# A nanobody against a bacterial DUF1573 domain-containing protein

Target, the DUF1573 domain-containing protein: MKKILAITALSLIFLGLECKPPDEGNFSVVPVGDTVYTVDSIGMSHNFEFTLKNNTAADLPLIVDCPTSMQTLPEGWYISYCDTLNCYPLPCSTMVLKASDSILGSHLTVGTMTAGTEGKIVLTVASGEEVDSQAFILKIAE

Starting nanobody (VHH): QVQLQESGGGLVQAGGSLRLSCAASGNFFINMPMGWYRQAPGKEREFVAAIQFDGKTYYADSVKGRFTISRDNAKNTVYLQMNSLKPEDTAVYYCASHSMGYWGQGTQVTVSS

Predicted complex (target, then binder):
């Protein structure tokens, strides 16, 4: 009963009195699982998963990117941006985050195709002037 | 889910050429990045070549200039053209989309001296 009342109270907050928590932006990039990972050997890759969450009642057009100016990747490593259906160019400007919805199953794949010790990628997601970001670090066991 | 099947492997003399094919079936997505990997006896699996959905290609240093990866999205097929083959290229070659977790069964390439 307490959980049901708490769910009902939260539902009324979100449904009846449209008041977002303080300091929450219009959308969030939410990492799912690790943001730092170590692969065992060269030629292995890792998927950094994330959720894109729309905190508003309006559809949000997104620009998704991994700017080269914000990353440090060994030569020959690569980045792929995919969800469960497709892979996309970076930057990707065709993404729309539906009102009050989330895109699940998004990930960045980092491929460690050459010798190196570490790569850093920064995922940026923008809608209008608002930007959110998430850093990911992939290490290779030597 | 996607199923990947390699073909085109075999025995070839050093200096020769082979073309590997990777046919994809099932719920294949044309934007899926694809790659070729290889594993020689007693060695770890290593990257050979990759092709992104926009056509950008990446190669291991050991095969640059000799191997060419390509794709035919109408046929759901990825190719690896291997020229100027060396005995060191002897391995089982795997087609994969590592980012999506799909791997083929592998095809043997043996380069004799």
């Amino acid at each position: 009963m307490k959980k049901i009342l708490a769910i009902t109270a939260l539902s009324l907050i979100f449904l009846g009195l449209e008041c977002k928590p303080p300091d929450e932006g219009n959308f969030s990039v939410v990492p799912v699982g690790d943001t730092v990972y170590t692969v065992d050997s060269i030629g292995m890759s890792h998927n950094f998963e994330f959720t894109l969450k729309n905190n508003t009642a309006a559809d949000l057009p997104l620009i998704v990117d991994c700017p080269t100016s914000m990353q440090t990747l060994p030569e020959g490593w690569y980045i792929s941006y995919c969800d469960t259906l497709n892979c996309y160019p970076l930057p990707c400007s065709t993404m729309v985050l539906k009102a009050s919805d989330s895109i699940l199953g998004s990930h960045l794949t980092v491929g460690t195709m050459t010798a190196g010790t570490e790569g850093k990628i920064v995922l940026t997601v923008a809608s209008g002037e608002e930007v959110d970001s998430q850093a990911f670090i992939l290490k290779i066991a030597e | 889910q996607v199923q990947l099947q390699e073909s085109g492997g075999g025995l070839v003399q050093a200096g020769g050429s082979l073309r590997l094919s990777c046919a994809a079936s099932g719920n294949f997505f044309i934007n899926m990045p694809m790659g070729w990997y290889r594993q020689a006896p007693g060695k770890e699996r290593e990257f050979v070549a990759a092709i992104q959905f926009d056509g950008k290609t990446y190669y291991a240093d050991s095969v640059k200039g000799r191997f060419t990866i390509s794709r035919d999205n109408a046929k759901n097929t990825v190719y690896l053209q291997m020229n100027s083959l060396k005995p060191e290229d002897t391995a089982v070659y795997y087609c994969a989309s590592h980012s999506m977790g799909y791997w083929g069964q592998g095809t043997q390439v043996t380069v004799s001296s």

The site combined target strands, bearing Ser45, Asn47, Tyr78, Cys82, His107 and Thr109, with loop residues including Leu85, Cys87, Pro89 and Met113. At the start, the binder's CDR1 lay against Cys82, Leu85 and Cys87, CDR2 against Tyr78 and Pro89, and CDR3 mainly across the strands. Its framework reached Ser41 and Met113.

Residues are numbered sequentially along each chain, not by an antibody scheme. All structures and binding effects here were computed, and none was tested experimentally. Each mutant was made from the running best and compared with it, beginning with the starting nanobody.

## CDR2 and CDR3 at the target's strands

Introducing F53R and Y58D was predicted to lower binding. In CDR2, Phe53 had packed on the target's Pro89 and Tyr58 on its Tyr78, whereas the mutant could not be placed reliably. Trading two rings for charges may have removed useful nonpolar surface, though neither edit could be blamed separately.

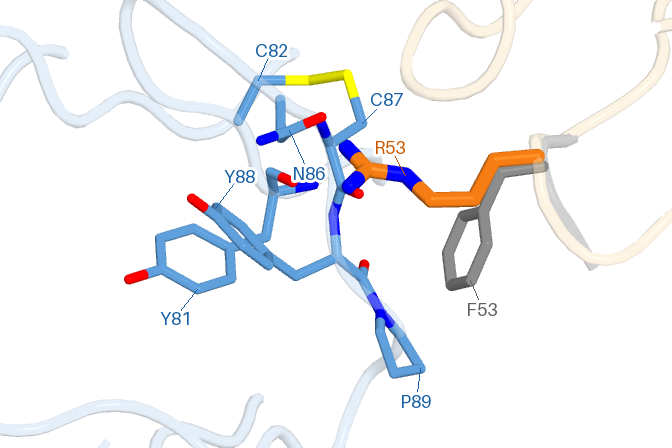
F53R laid onto the earlier pose near target Cys87, Tyr88 and Pro89, with the old side chain gray, the new one orange and target residues blue. These views use one predicted model apiece and draw its polar contacts as dashes; only those that persist from model to model count as bonds in the text.

Y58F alone was expected to leave the complex about as strong as before. It removed the hydroxyl but kept the ring that had met the target's Tyr78. The pose was uncertain, so this only hinted that the hydroxyl was dispensable. The starting design remained the running best.

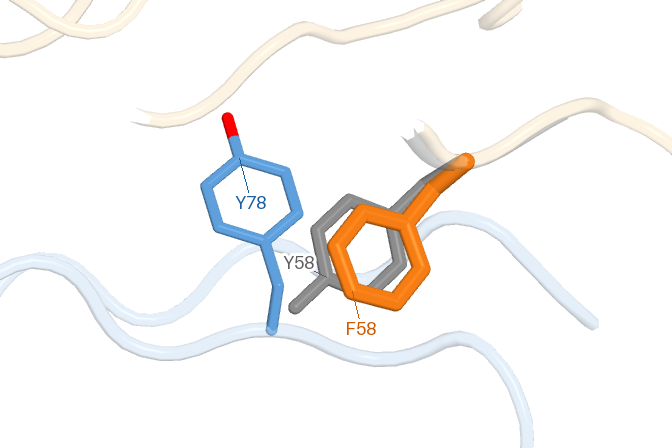
Y58F laid onto the earlier pose beside target Tyr78.

The modelled interface with Q52I and M100F was far better than that of the running best. In CDR2, Gln52 had only grazed the target's Tyr78, Ile79 and Ser80, while Ile52 packed on Tyr78. In CDR3, Met100 had rested on the target's Cys82 and Cys87, while Phe100 met His107.

Elsewhere, binder Pro33 gained Tyr78, framework Phe47 packed on Gly43, and framework Tyr37 hydrogen-bonded to the Gly43 backbone. Binder His98 lost its bond to Ser45. Nonpolar side chains meeting target rings plausibly helped, but the credit could not be divided. Both edits were carried forward.

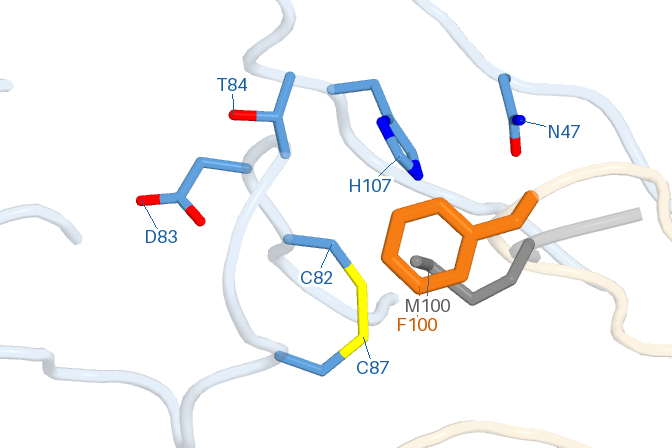
M100F among target Asn47, Cys82, Thr84, Cys87 and His107.

With F53L and Y58R introduced, predicted binding weakened sharply. In the running best, binder Phe53 only brushed Ser80, while Tyr58 packed on the target's Gly76 and Met113. The mutant had no dependable pose. A flexible, charged arginine may have been a poor substitute for a flat ring, although the leucine could also have contributed.

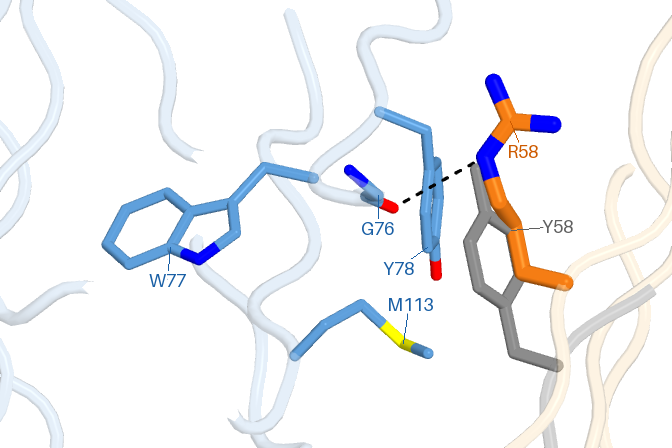
Y58R near target Gly76, Trp77, Tyr78 and Met113.

## CDR1 and CDR3 around Cys87

Introducing N31Y was predicted to lower binding greatly. In CDR1, Asn31 had scarcely reached the target's Cys87, and Tyr31 packed on it. However, binder His98 lost its hydrogen bond to Tyr78 and its packing on Tyr78 and Met113, bonding to Ser45 instead. Ser99 gained packing on the target's Thr109, and Phe100 on its Cys82. The local gain may have been outweighed by this rearrangement of CDR3.

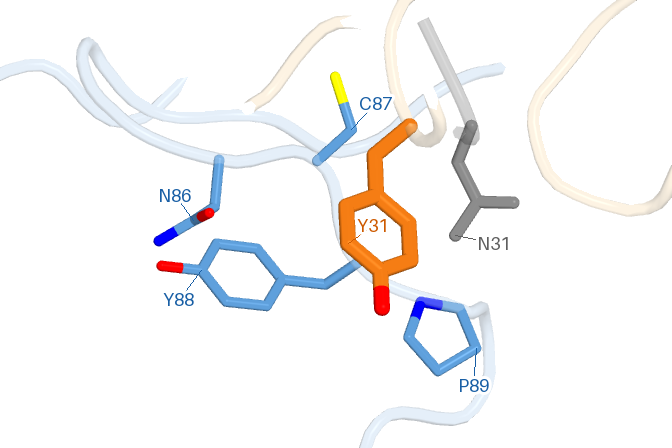
N31Y beside target Asn86, Cys87, Tyr88 and Pro89.

N31T with S99F was expected to weaken the complex severely. Binder Asn31 had contributed little contact, but Ser99 had hydrogen-bonded to the target's Thr109 and, through backbone bonds, to Asn47 and His107. No convincing pose emerged for the mutant. Phenylalanine lacks the hydroxyl and may have crowded this close approach, though its effect was not isolated.

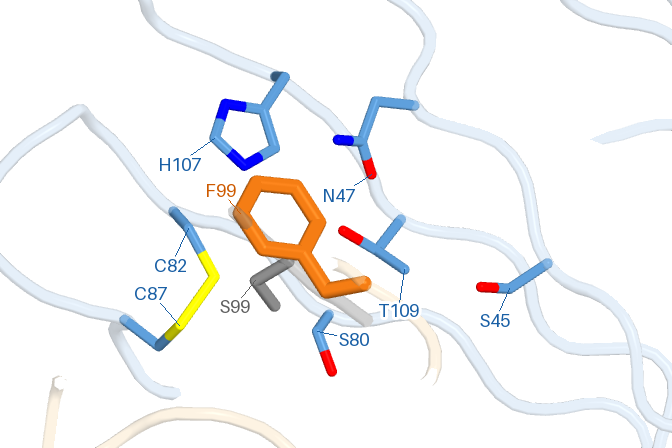
S99F among target Ser45, Asn47, Cys82, His107 and Thr109.

The modelled interface with F29L and N31Y was about equal to that of the running best. In CDR1, Phe29 had packed on the target's Leu85 and Asn86, and Leu29 kept these and added Thr84. Tyr31, like Asn31, hardly touched Cys87. Leucine apparently offset the cost of N31Y, perhaps by seating the loop differently. The pair was not kept.

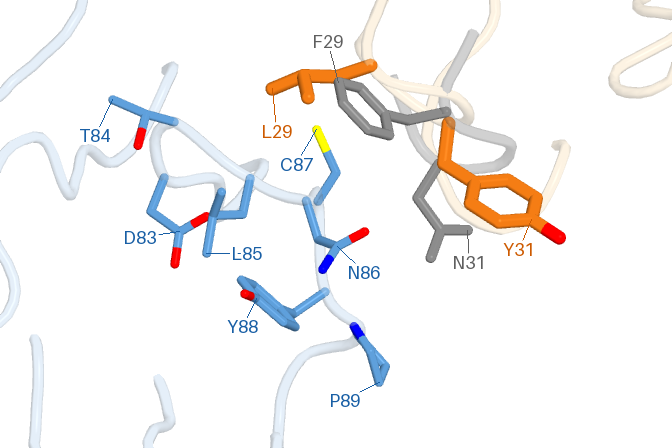
F29L and N31Y along the target loop from Asp83 to Pro89.

## CDR2 and CDR3 across Ser80

With F53W introduced, predicted binding improved. Binder Phe53 had made only glancing contact with the target's Ser80. Trp53 packed on Ser80, Pro89 and Leu90 and hydrogen-bonded to the backbone of Ile79. The larger indole probably bridged strand and loop, while offering an NH donor that phenylalanine lacks. This mutant became the running best.

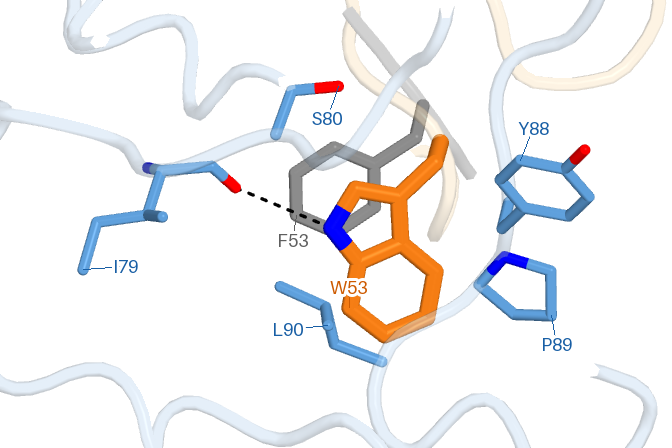
F53W beside target Ile79, Ser80, Pro89 and Leu90.

Introducing A50D and S99H was predicted to lower binding drastically. In CDR2, Ala50 had lain just within reach of the target's Met113. Ser99 had packed on Cys82 and bonded to Asn47, His107 and Thr109. The mutant's placement was unreliable. Burying a charge near methionine or forcing a ring into the serine's space could each have been costly.

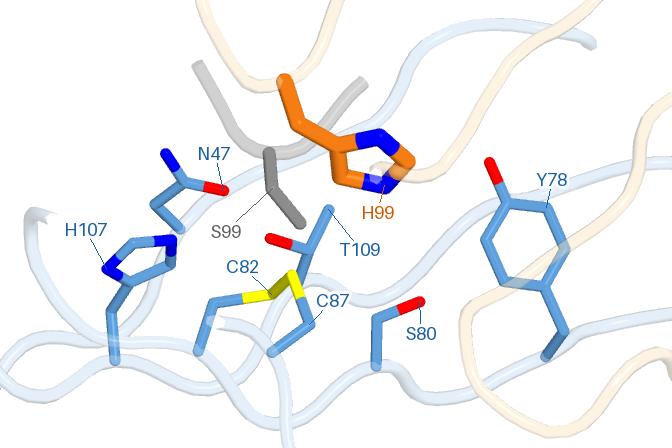
S99H among target Asn47, Tyr78, Cys82, His107 and Thr109.

## CDR1 along the Cys87 to Pro89 loop

N31F with P33E was expected to weaken the complex greatly. By now, binder Asn31 hydrogen-bonded to the backbone of the target's Cys87 and packed on Cys87 and Tyr88. Phe31 kept only the Cys87 packing. Pro33 had packed on Tyr78 and Ser80, and Glu33 kept only Tyr78. Binder Met32 also lost Cys87, while Tyr37 and His98 lost their bonds to Gly43 and Tyr78. Removing a polar anchor and a rigid proline together may have loosened the wider interface.

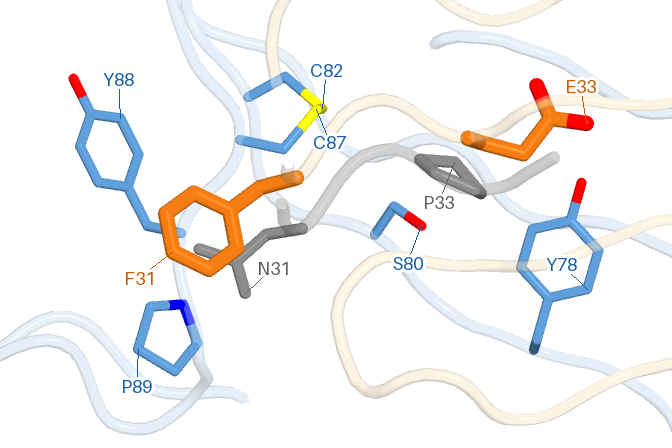
P33E and N31F near target Tyr78, Ser80, Cys87 and Tyr88.

The modelled interface for N31Y alone, now alongside Trp53, was worse than that of the running best. Tyr31 packed on the target's Cys87, Tyr88 and Pro89 but gave up the asparagine's backbone bond. Binder Phe29 gained Cys87, Ser99 gained packing on Thr109, and His98 again left Tyr78 for Ser45. Tyr37 lost its bond to Gly43. Broader packing on the loop seemed not to repay these losses.

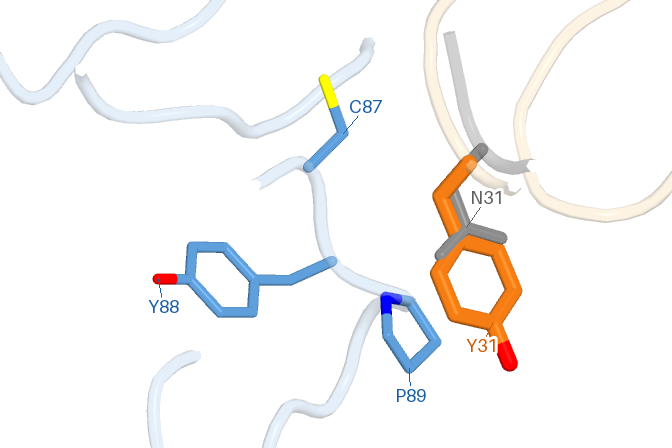
N31Y against target Cys87, Tyr88 and Pro89.

With I30R and N31Y introduced together, predicted binding improved. Tyr31 again exchanged the backbone bond for packing on the target's Cys87, Tyr88 and Pro89, this time without the losses elsewhere. Neither Ile30 nor Arg30 held a steady target contact. Comparison with the previous mutant showed that Arg30 made the difference when Tyr31 was present, but direct contacts did not explain why. An effect on CDR1 shape was one possibility. Both edits were carried forward.

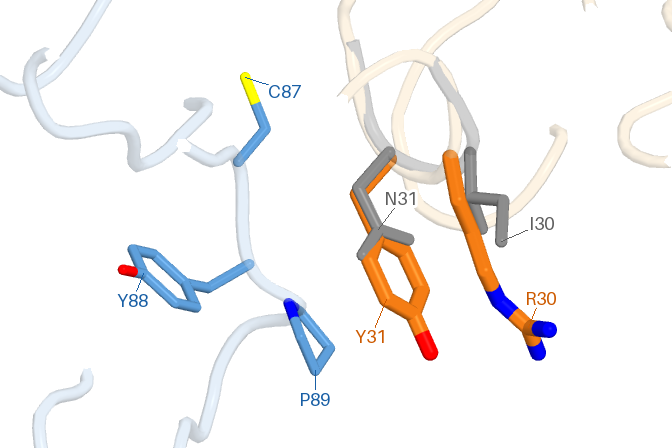
N31Y and I30R, with target Cys87, Tyr88 and Pro89.

## The Tyr78 and Met113 patch

Introducing Y58Q was predicted to lower binding steeply. Binder Tyr58 had covered the target's Gly76, Tyr78 and Met113, and the glutamine mutant found no trustworthy pose. This single edit suggested that the patch needed an aromatic face. That fitted the tolerance of phenylalanine and the poorer predictions for pairs containing aspartate or arginine here.

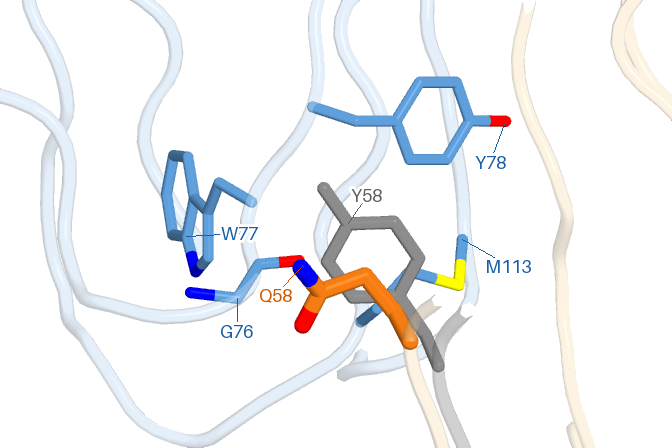
Y58Q near target Gly76, Trp77, Tyr78 and Met113.

F29L with H98Q was expected to weaken the complex. Binder Phe29 no longer had a steady contact, and Leu29 packed on the target's Leu85 and Asn86. His98 had bonded to Tyr78 and packed on Tyr78 and Met113, whereas Gln98 bonded to Ser45 and its backbone. Binder Ser99 exchanged packing on Cys82 for Thr109. Leaving the Tyr78 patch may have cost something, but F29L could not be excluded as the cause.

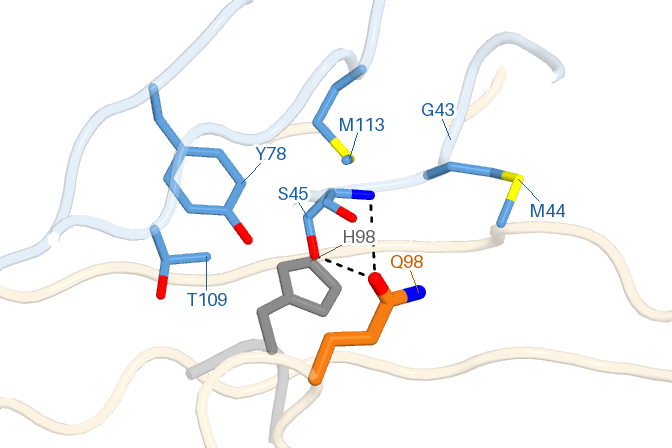
H98Q among target Gly43, Ser45, Tyr78 and Met113.

The modelled interface with H98Q and G101N was about equal to that of the running best. Gln98 again left the target's Tyr78 and Met113, now packing on Ser45 and bonding to it and to the backbones of Gly43 and Ser45. Neither Gly101 nor Asn101 in CDR3 held a steady contact. Binder Ser99 added a bond to His107 and again traded Cys82 packing for Thr109. The extra polar contacts may have compensated for the lost ring, but the pair was not kept.

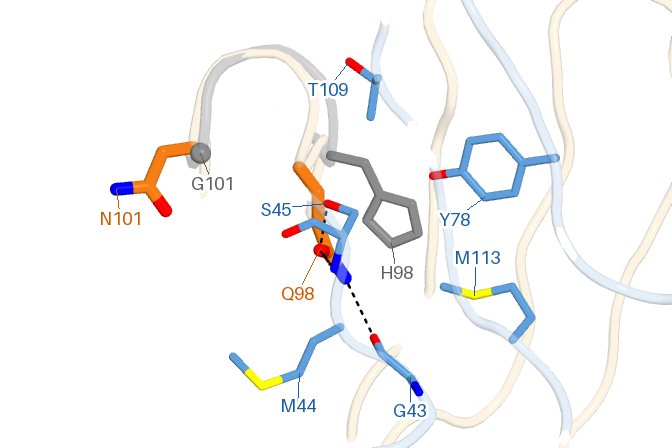
H98Q and G101N, with target Gly43, Ser45, Tyr78, Thr109 and Met113.

## What this target wants from a binder

The overall best carried I30R, N31Y, Q52I, F53W and M100F. Its modelled interface was confident, and its predicted binding far exceeded that of the start.

Final nanobody: QVQLQESGGGLVQAGGSLRLSCAASGNFFRYMPMGWYRQAPGKEREFVAAIIWDGKTYYADSVKGRFTISRDNAKNTVYLQMNSLKPEDTAVYYCASHSFGYWGQGTQVTVSS

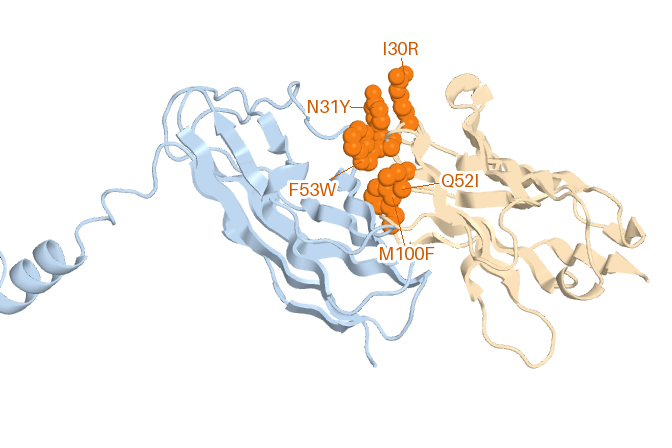
The whole final complex, with the target pale blue, the binder pale orange and the side chains that differ from the start as orange spheres.

The predictions favored nonpolar cover around the target's Tyr78, supplied by binder Pro33, Ile52 and an aromatic residue at 58. They favored tryptophan at 53, pairing a bond to the Ile79 backbone with packing on Pro89 and Leu90. Phe100, which arrived with Ile52, finally spanned Cys82, Thr84, Cys87 and His107.

A small, polar serine was preferred at binder position 99, facing Asn47, His107 and Thr109. His98 on Tyr78 and Met113 was retained, although glutamine was tolerated alongside Asn101. Framework Tyr37 and Phe47 held the Gly43 edge, while Phe28, Tyr31 and Met32 lined the loop from Leu85 to Pro89. Tyr31 brought a predicted gain only together with Arg30.

The models disfavored losing the ring at 58 and adding Tyr31 alone. Less certainly, because these edits came only in pairs, they argued against bulky rings at 99 and acidic side chains at 33 or 50.